Interviewer: The target is a putative GntR-family transcriptional regulator from Bacillota.

Target sequence: MDFNENLPIYIQIMNLLKSKMVSGEISGGDKLPSVREFSKELKVNPNTIQRAYQELEREELVFTQRGMGTFVTEDIEIIKMLKKNMATNVVNNFLMEMKKLGFNSNEIIEIVSEWVEKEERE

Starting minibinder sequence: EFDFYGFDAEDILEYAKEEADNKEIVLEGAFMLLLLEEKDKILELAKYSKKTLKYAIEGVEEYINAFEEAGLPEYDEIKKEFLKVLEELEQ

A model of the two together, with the target as the first chain:
């Protein structure tokens, strides 16, 4: 995994795991790699992995069972809210960037509609 | 596979001693004790038996290698502390 130097590594690890949760690549009740295993896999300081896991637990996206490890929440509503928040951020960022390029709202709608129609028609 | 994340350091030490013959548990214990900056407990675990000494060395080495990959300047100092433990045990 290549990390962006402009964003703390632990946040990038959190974002990676959040994306896997909302896509269903990892599901409620799945075990995350241990701090030791994940630090080796990503070649990242174990302290960074620990911080990412602590933050995810504070957001209630994961929970820890002593001796067993760290697991994805089984609360479907928390994952649904995460997905909604991530989608909202994508839309907001898209609109912001389009407006920086000089497009107004009607032009943005037209462009999006054009691309959506193209996908449906092949 | 056993995972010590979320344990306090005393619980890690005691459980690893209870499972002294289990390489993965002792190795994980030493790794996590180093992460928690609990040198004295690593030394206690290493001194518990010949097996825990061997497995604790491997766990500390794994942590140091991860630290070295991150480019941290404390690598040599941590290594020296570990070698002192070995010298104490080989007397």
């Amino acid at each position: 995994m290549d990390f962006n130097e402009n964003l703390p590594i632990y946040i990038q690890i959190m974002n990676l795991l959040k994306s896997k949760m909302v896509s269903g690549e990892i599901s409620g009740g799945d075990k995350l790699p241990s701090v030791r295993e994940f630090s080796k896999e990503l070649k990242v300081n174990p302290n960074t992995i620990q911080r990412a896991y602590q933050e995810l637990e504070r957001e209630e996206l994961v929970f820890t069972q002593r001796g067993m490890g760290t697991f994805v929440t089984e609360d479907i509503e928390i994952i649904k809210m995460l997905k909604k928040n991530m989608a909202t951020n994508v839309v907001n960022n898209f609109l912001m960037e389009m407006k920086k390029l000089g497009f107004n709202s009607n032009e943005i709608i037209e462009i999006v509609s054009e691309w959506v129609e193209k996908e449906e028609r092949e | 596979e056993f995972d010590f994340y979320g344990f306090d350091a005393e619980d890690i030490l005691e459980y690893a001693k209870e499972e002294a013959d289990n390489k993965e548990i002792v190795l994980e214990g030493a790794f996590m004790l180093l992460l928690l900056e609990e040198k004295d407990k690593i030394l206690e675990l290493a001194k518990y038996s010949k097996k825990t000494l061997k497995y604790a060395i491997e766990g500390v080495e794994e942590y140091i290698n991860a630290f070295e990959e991150a480019g941290l300047p404390e690598y040599d100092e941590i290594k020296k502390e570990f070698l002192k433990v070995l010298e104490e045990l080989e007397q």

Designer: All structures and binding outcomes here are computed, not measured.

Interviewer: The first swap is binder Phe31 to Arg. In helix 2, Phe31 rests against target Arg36 and Pro46. Would this variant be preferred over its parent, the starting design?

Designer: No, the parent is predicted to bind better. The variant has no reliable pose, plausibly because it trades a packing ring for positive charge beside the target's arginine.

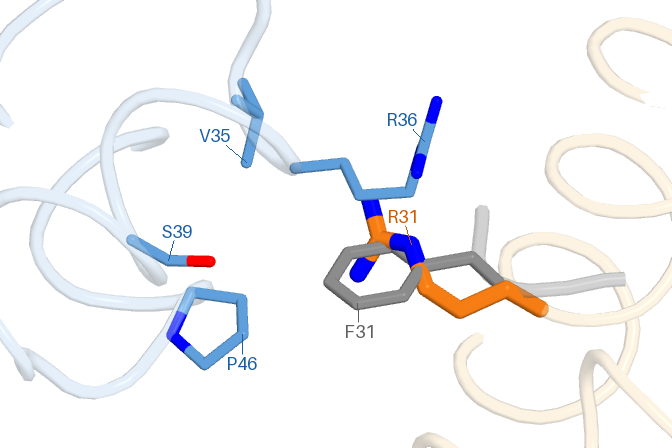
Binder Phe31 to Arg, overlaid on the parent's pose near target Arg36 and Pro46, with the old side chain gray, the new orange and target residues blue. Throughout, dashed lines are the polar contacts of just the one model drawn; the description keeps to bonds found in a majority of the models.

Interviewer: Next come Tyr5 to Phe and Phe7 to Trp in the binder's opening loop. Tyr5 touches target Val35, Tyr53 and Thr64 and hydrogen-bonds to Gln54's backbone; Phe7 meets target Arg66 and Gly67. Should I expect binding to hold or change?

Designer: To change for the worse, as modelled. No dependable pose emerges to explain why, and the parent stays.

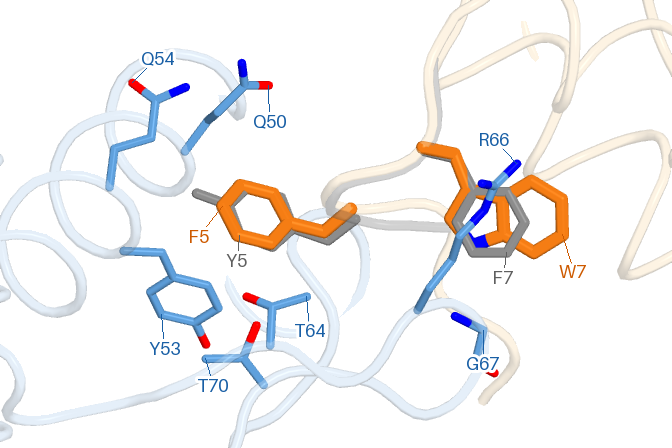
Binder Tyr5 to Phe and Phe7 to Trp, near target Tyr53, Gln54 and Arg66.

Interviewer: Now those same two swaps come with Ile78 to Gln, at a helix 5 position lacking steady target contact. Is this a worse binder than the parent?

Designer: No, it is predicted to bind far better and becomes the parent. Phe5 packs against target Val35, Gln50, Tyr53, Gln54 and Thr64, and Trp7 against target Arg66 and Gly67, though binder Asp3 loses a salt bridge to target Lys31. Only Gln78 separates this from the previous variant, yet it makes no steady contact, so its benefit may be indirect.

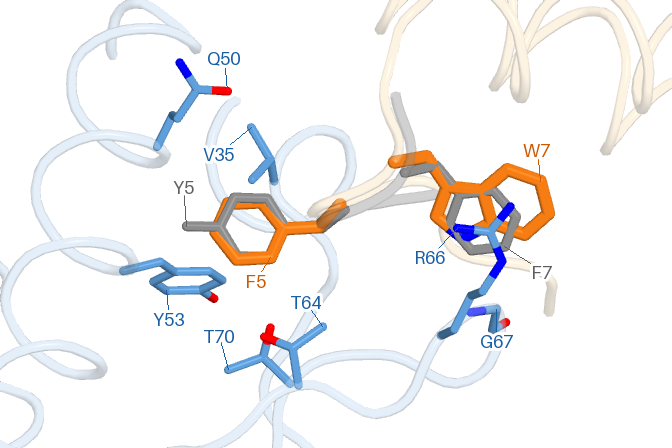
Binder Tyr5 to Phe and Phe7 to Trp, near target Val35, Tyr53 and Arg66.

Interviewer: Take Trp7 to Tyr, beside target Arg66 and Gly67, with Leu72 to Pro, in a loop grazing target Asn45. Would that be preferred?

Designer: No, the parent's predicted binding is better. Tyr7 keeps both contacts and adds a hydrogen bond to target Gly67's backbone, while Pro72 makes no lasting contact. Either the smaller ring or proline's rigidity could be responsible.

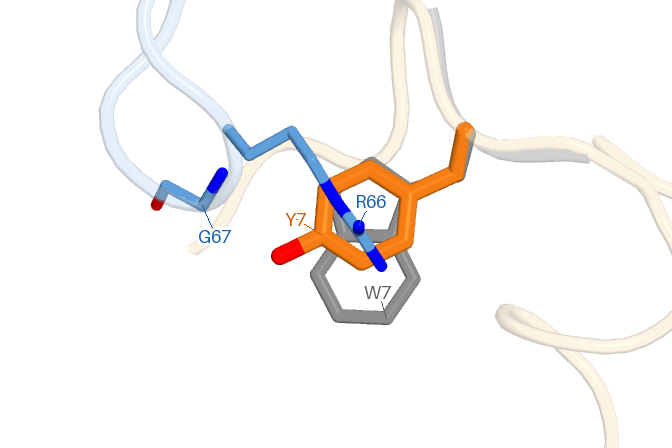
Binder Trp7 to Tyr, beside target Arg66 and Gly67.

Interviewer: The binder's loop residue Phe2 lies against target Gly67. Does Phe2 to Tyr leave binding intact or change it?

Designer: Predicted binding worsens. Tyr2 keeps that contact, and binder Asp3 even regains its salt bridge with target Lys31, so the contacts don't explain the decline.

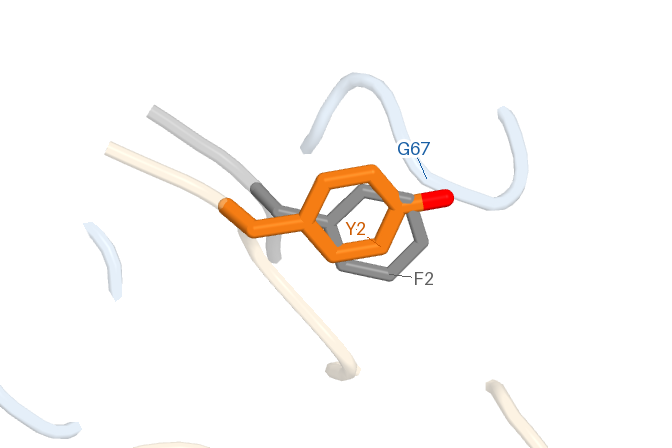
Binder Phe2 to Tyr, beside target Gly67.

Interviewer: What about Glu62 to His with Leu72 to Tyr? Glu62, in helix 4, forms salt bridges with target Arg36 and Lys40; Leu72 brushes target Asn45. Is binding worse?

Designer: Yes, far worse in the prediction, with no trustworthy pose. Removing the acid from two positive partners is a likely cause, though Tyr72 may contribute.

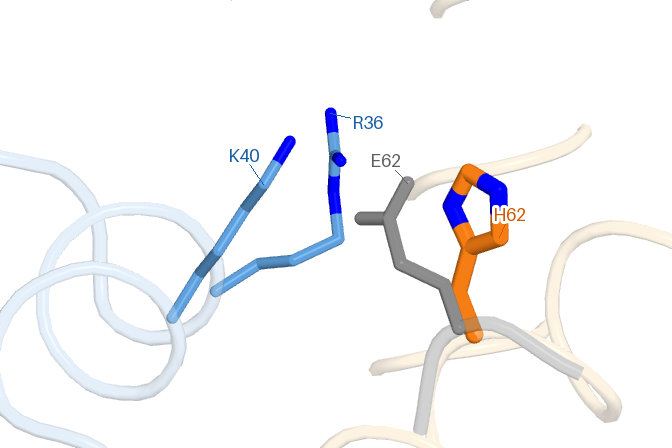
Binder Glu62 to His, beside target Arg36 and Lys40.

Interviewer: In the opening loop, Asp3 touches target Ser34 and Gly69 and shares a backbone hydrogen bond with target Gly67. Would Asp3 to His be favored?

Designer: No, the parent is expected to bind better. His3 touches target Lys31, Pro33, Ser34 and Gly69, and binder Glu1 gains a backbone hydrogen bond to that lysine. But the bond to Gly67 disappears, and it may matter more than the added contacts.

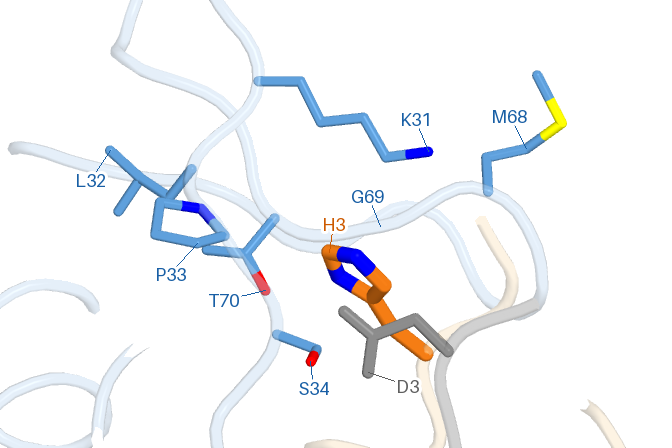
Binder Asp3 to His, near target Lys31, Pro33, Ser34 and Gly69.

Interviewer: In helix 2, Glu24 pairs with target Arg36 in the starting model, and binder Leu36 skims target Gln50. Should Glu24 to Lys with Leu36 to Met alter binding?

Designer: Yes, predicted binding becomes much worse. Neither new residue holds a target contact, although binder Glu28 now packs against target Arg36. Reversing a charge near that arginine is the likelier culprit, but the swaps aren't separated.

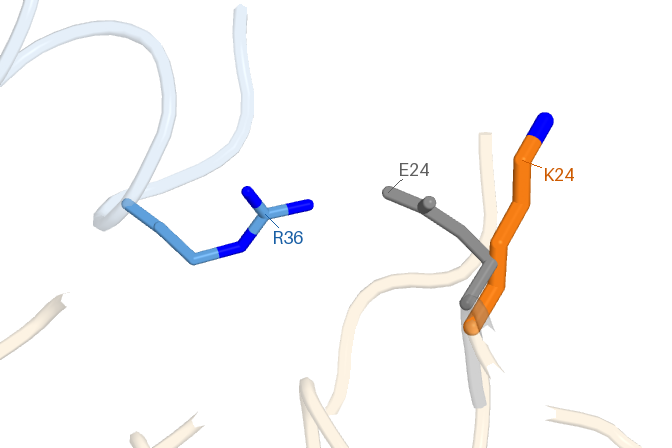
Binder Glu24 to Lys, near target Arg36.

Interviewer: Next are Leu27 to Phe, Leu35 to Phe and Ala66 to Pro. From helix 2, Leu27 touches target Arg36, and Leu35 target Pro46, Asn47 and Gln50. From helix 4, Ala66 also meets that proline. Is this a worse binder?

Designer: Yes, it is computed to be far worse, without a convincing pose. The rings may crowd the interface, or proline may disrupt helix 4.

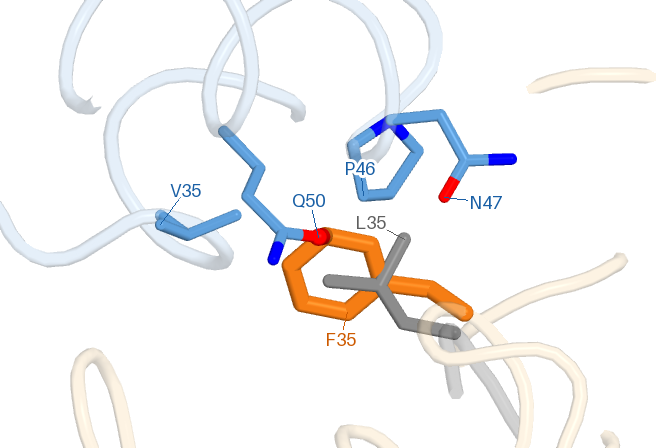
Binder Leu35 to Phe, near target Pro46, Asn47 and Gln50.

Interviewer: Consider Asp3 to Gln, Leu36 to Lys and Glu62 to Arg. On the target, Asp3 bonds to Gly67, Leu36 grazes Gln50, and Glu62 bridges Arg36 and Lys40. Would this variant be preferred?

Designer: No, the parent is predicted to bind far better, and the variant cannot be placed reliably. All three swaps make the binder more positive, which probably suits this basic surface poorly.

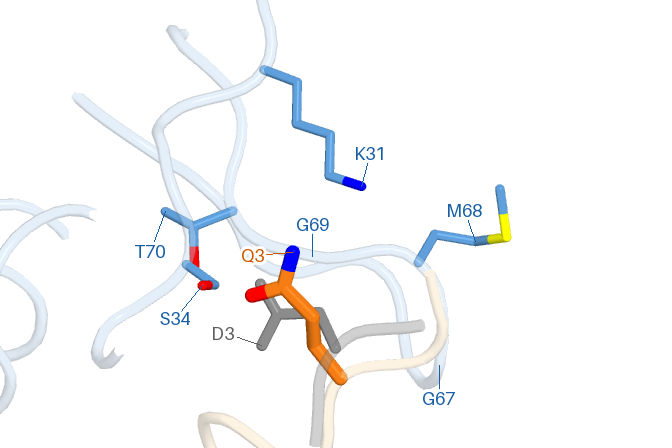
Binder Asp3 to Gln, near target Ser34, Gly67 and Gly69.

Interviewer: Should I expect Leu72 to Glu, where the leucine just reaches target Asn45, to preserve binding or change it?

Designer: To change it for the better, by prediction, so this becomes the parent. Glu72 still only brushes that asparagine. An acid may suit this polar edge near target Lys43, though no new contact establishes that.

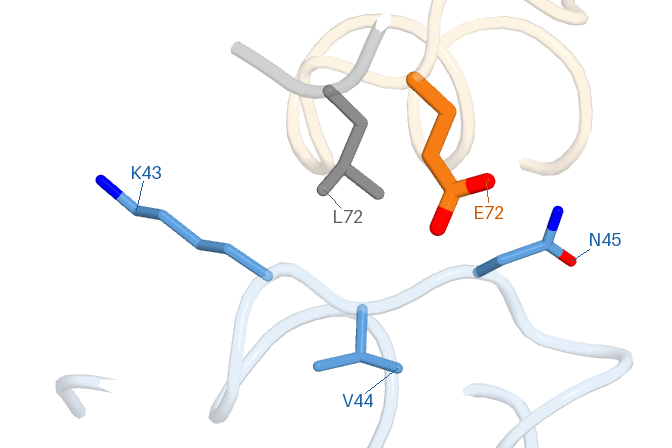
Binder Leu72 to Glu, near target Lys43, Val44 and Asn45.

Interviewer: Now Glu1 to Ser with Ala66 to Ile. Glu1 hardly reaches target Lys31, and Ala66 sits on target Pro46. Does binding suffer?

Designer: No, predicted binding improves, and both swaps carry forward. Ser1 hydrogen-bonds to target Glu37, while Ile66 spans target Ser39, Lys40 and Pro46. Binder Glu28 and Glu62 gain packing against target Arg36, though binder Tyr63 loses a hydrogen bond to target Asn47. Fuller packing or less repulsion near Glu37 could explain the gain.

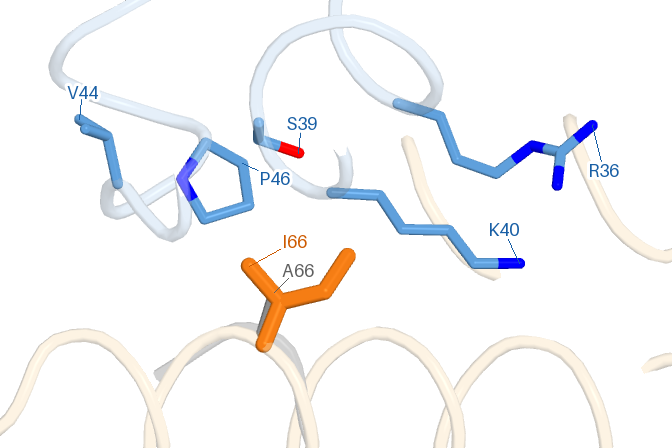
Binder Ala66 to Ile, near target Ser39, Lys40 and Pro46.

Interviewer: In this parent, Phe2 covers target Gly67, and Glu72 now hydrogen-bonds to target Asn45. Would Phe2 to Val with Glu72 to Phe be favored?

Designer: No, the parent's modelled binding is far better. Neither replacement keeps a steady contact. Binder Asp3 also loses its bond to target Gly67, and binder Phe5 leaves target Thr64, suggesting a loosened opening loop.

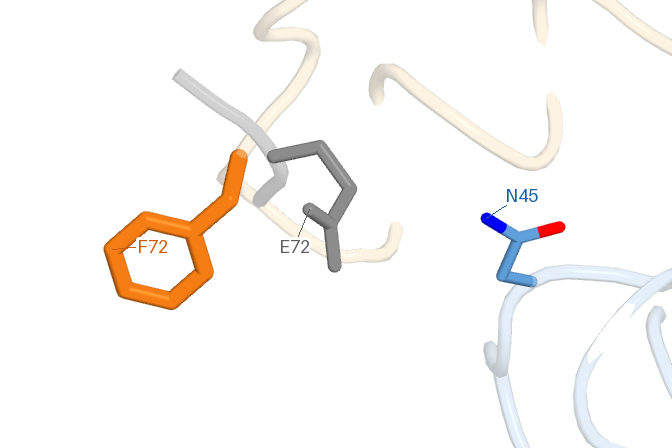
Binder Glu72 to Phe, near target Asn45.

Interviewer: Asp11, in helix 1, forms a salt bridge with target Arg66, while Leu35 nestles against target Pro46, Asn47 and Gln50. Do Asp11 to Asn and Leu35 to Met leave binding intact?

Designer: They make predicted binding much worse. Met35 keeps the same neighbors, but Asn11 only grazes target Arg66. That points toward the lost salt bridge, without ruling out a poorer fit for methionine.

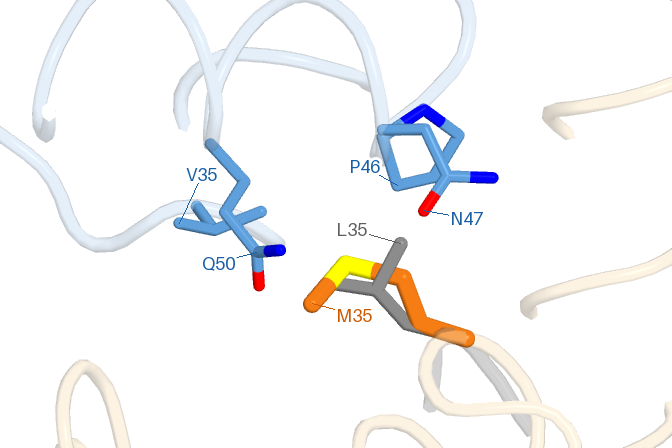
Binder Leu35 to Met, near target Pro46, Asn47 and Gln50.

Interviewer: Then Phe2 to Tyr, Asp3 to Tyr and Phe31 to Asp. The first two old residues meet target Gly67, the third target Arg36 and Pro46. Is this worse than the parent?

Designer: Yes, predicted binding is far worse, with no credible pose. Even an acid beside target Arg36 may not replace the ring's packing, though the loop swaps cloud that reading.

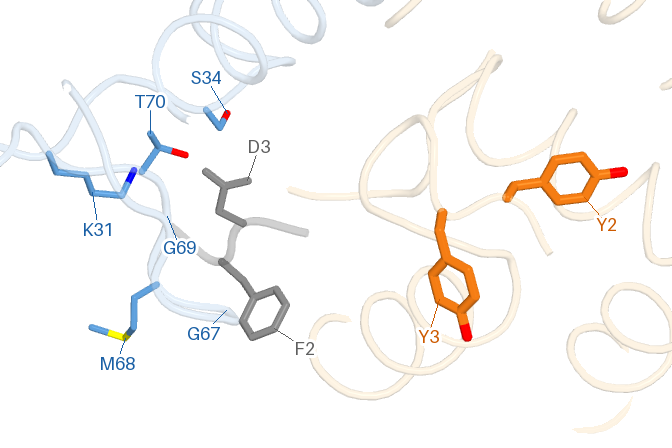
Binder Asp3 to Tyr and Phe2 to Tyr, overlaid on the parent's pose near target Ser34, Gly67 and Gly69.

Interviewer: In helix 4, Phe67 touches target Asn45, and Ala70 target Val44. Would Phe67 to Ser with Ala70 to Ile be preferred?

Designer: No, the parent is expected to bind better. Ile70 reaches target Lys43, Val44 and Asn45, but Ser67 makes no steady contact, and binder Asp3 loses its backbone bond. The added packing apparently cannot offset those losses.

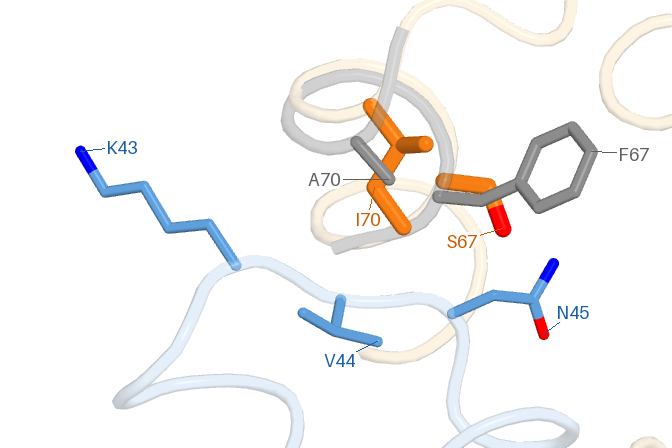
Binder Ala70 to Ile and Phe67 to Ser, near target Lys43, Val44 and Asn45.

Interviewer: Binder Leu36 skims target Gln50, and helix 4's Tyr63 leans on target Pro46. Should Leu36 to Asn with Tyr63 to Val change binding?

Designer: Yes, for the worse, as computed. Asn36 remains marginal, and Val63 loses the proline contact, perhaps being too short. Binder Phe67 picks up that proline, but binder Asp3 and Phe5 lose their respective links to target Gly67 and Thr64.

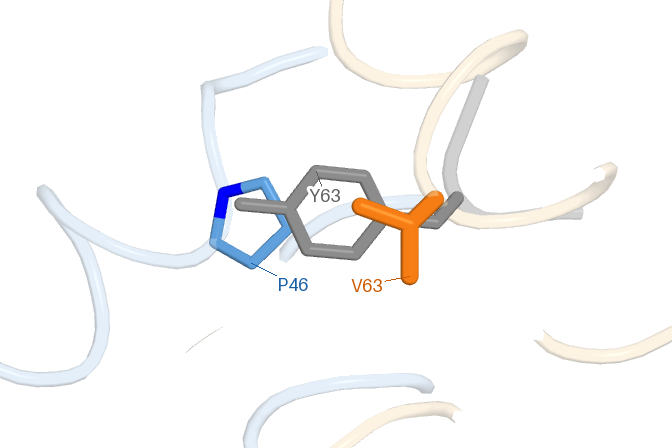
Binder Tyr63 to Val, near target Pro46.

Interviewer: Which design is best overall?

Designer: The one carrying Glu1 to Ser, Tyr5 to Phe, Phe7 to Trp, Ala66 to Ile, Leu72 to Glu and Ile78 to Gln. Its interface is confidently modelled, and it is predicted to bind far better than the start.

Final sequence: SFDFFGWDAEDILEYAKEEADNKEIVLEGAFMLLLLEEKDKILELAKYSKKTLKYAIEGVEEYINIFEEAGEPEYDEQKKEFLKVLEELEQ

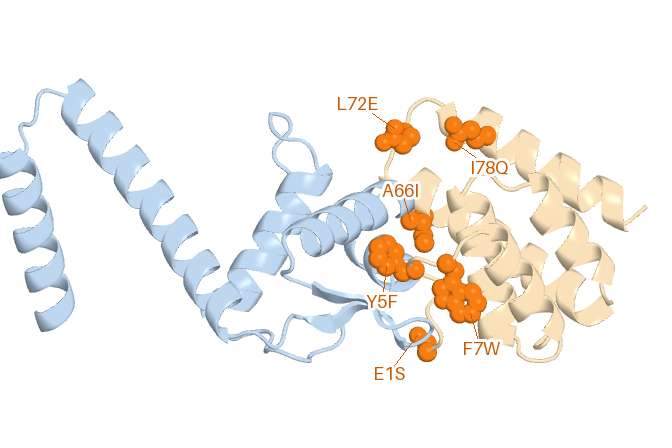
The final complex, with the target pale blue, the binder pale orange and side chains that differ from the start as orange spheres.

Interviewer: What does this target want from a binder?

Designer: The predictions favor acids facing its positive residues: binder Asp11 at target Arg66, binder Glu28 at target Arg36, and binder Glu62 at target Arg36 and Lys40. Around target Arg36 and Pro46, they favor hydrophobic packing from binder Leu27, Phe31, Leu35, Tyr63 and Ile66, with Phe67 alongside.

In the binder's opening loop, they favor Phe2, Asp3 and Trp7 around target Gly67, and Phe5 against target Val35 and Tyr53, although the Phe5 and Trp7 pair comes out ahead only with binder Gln78. Polar Ser1 and Glu72 complete the binder's edges.

Many of these preferences rest on combined swaps, but the predictions argue against adding positive charge near target Arg36, shrinking the contacting aromatics, or giving up the backbone bond to target Gly67 for extra packing.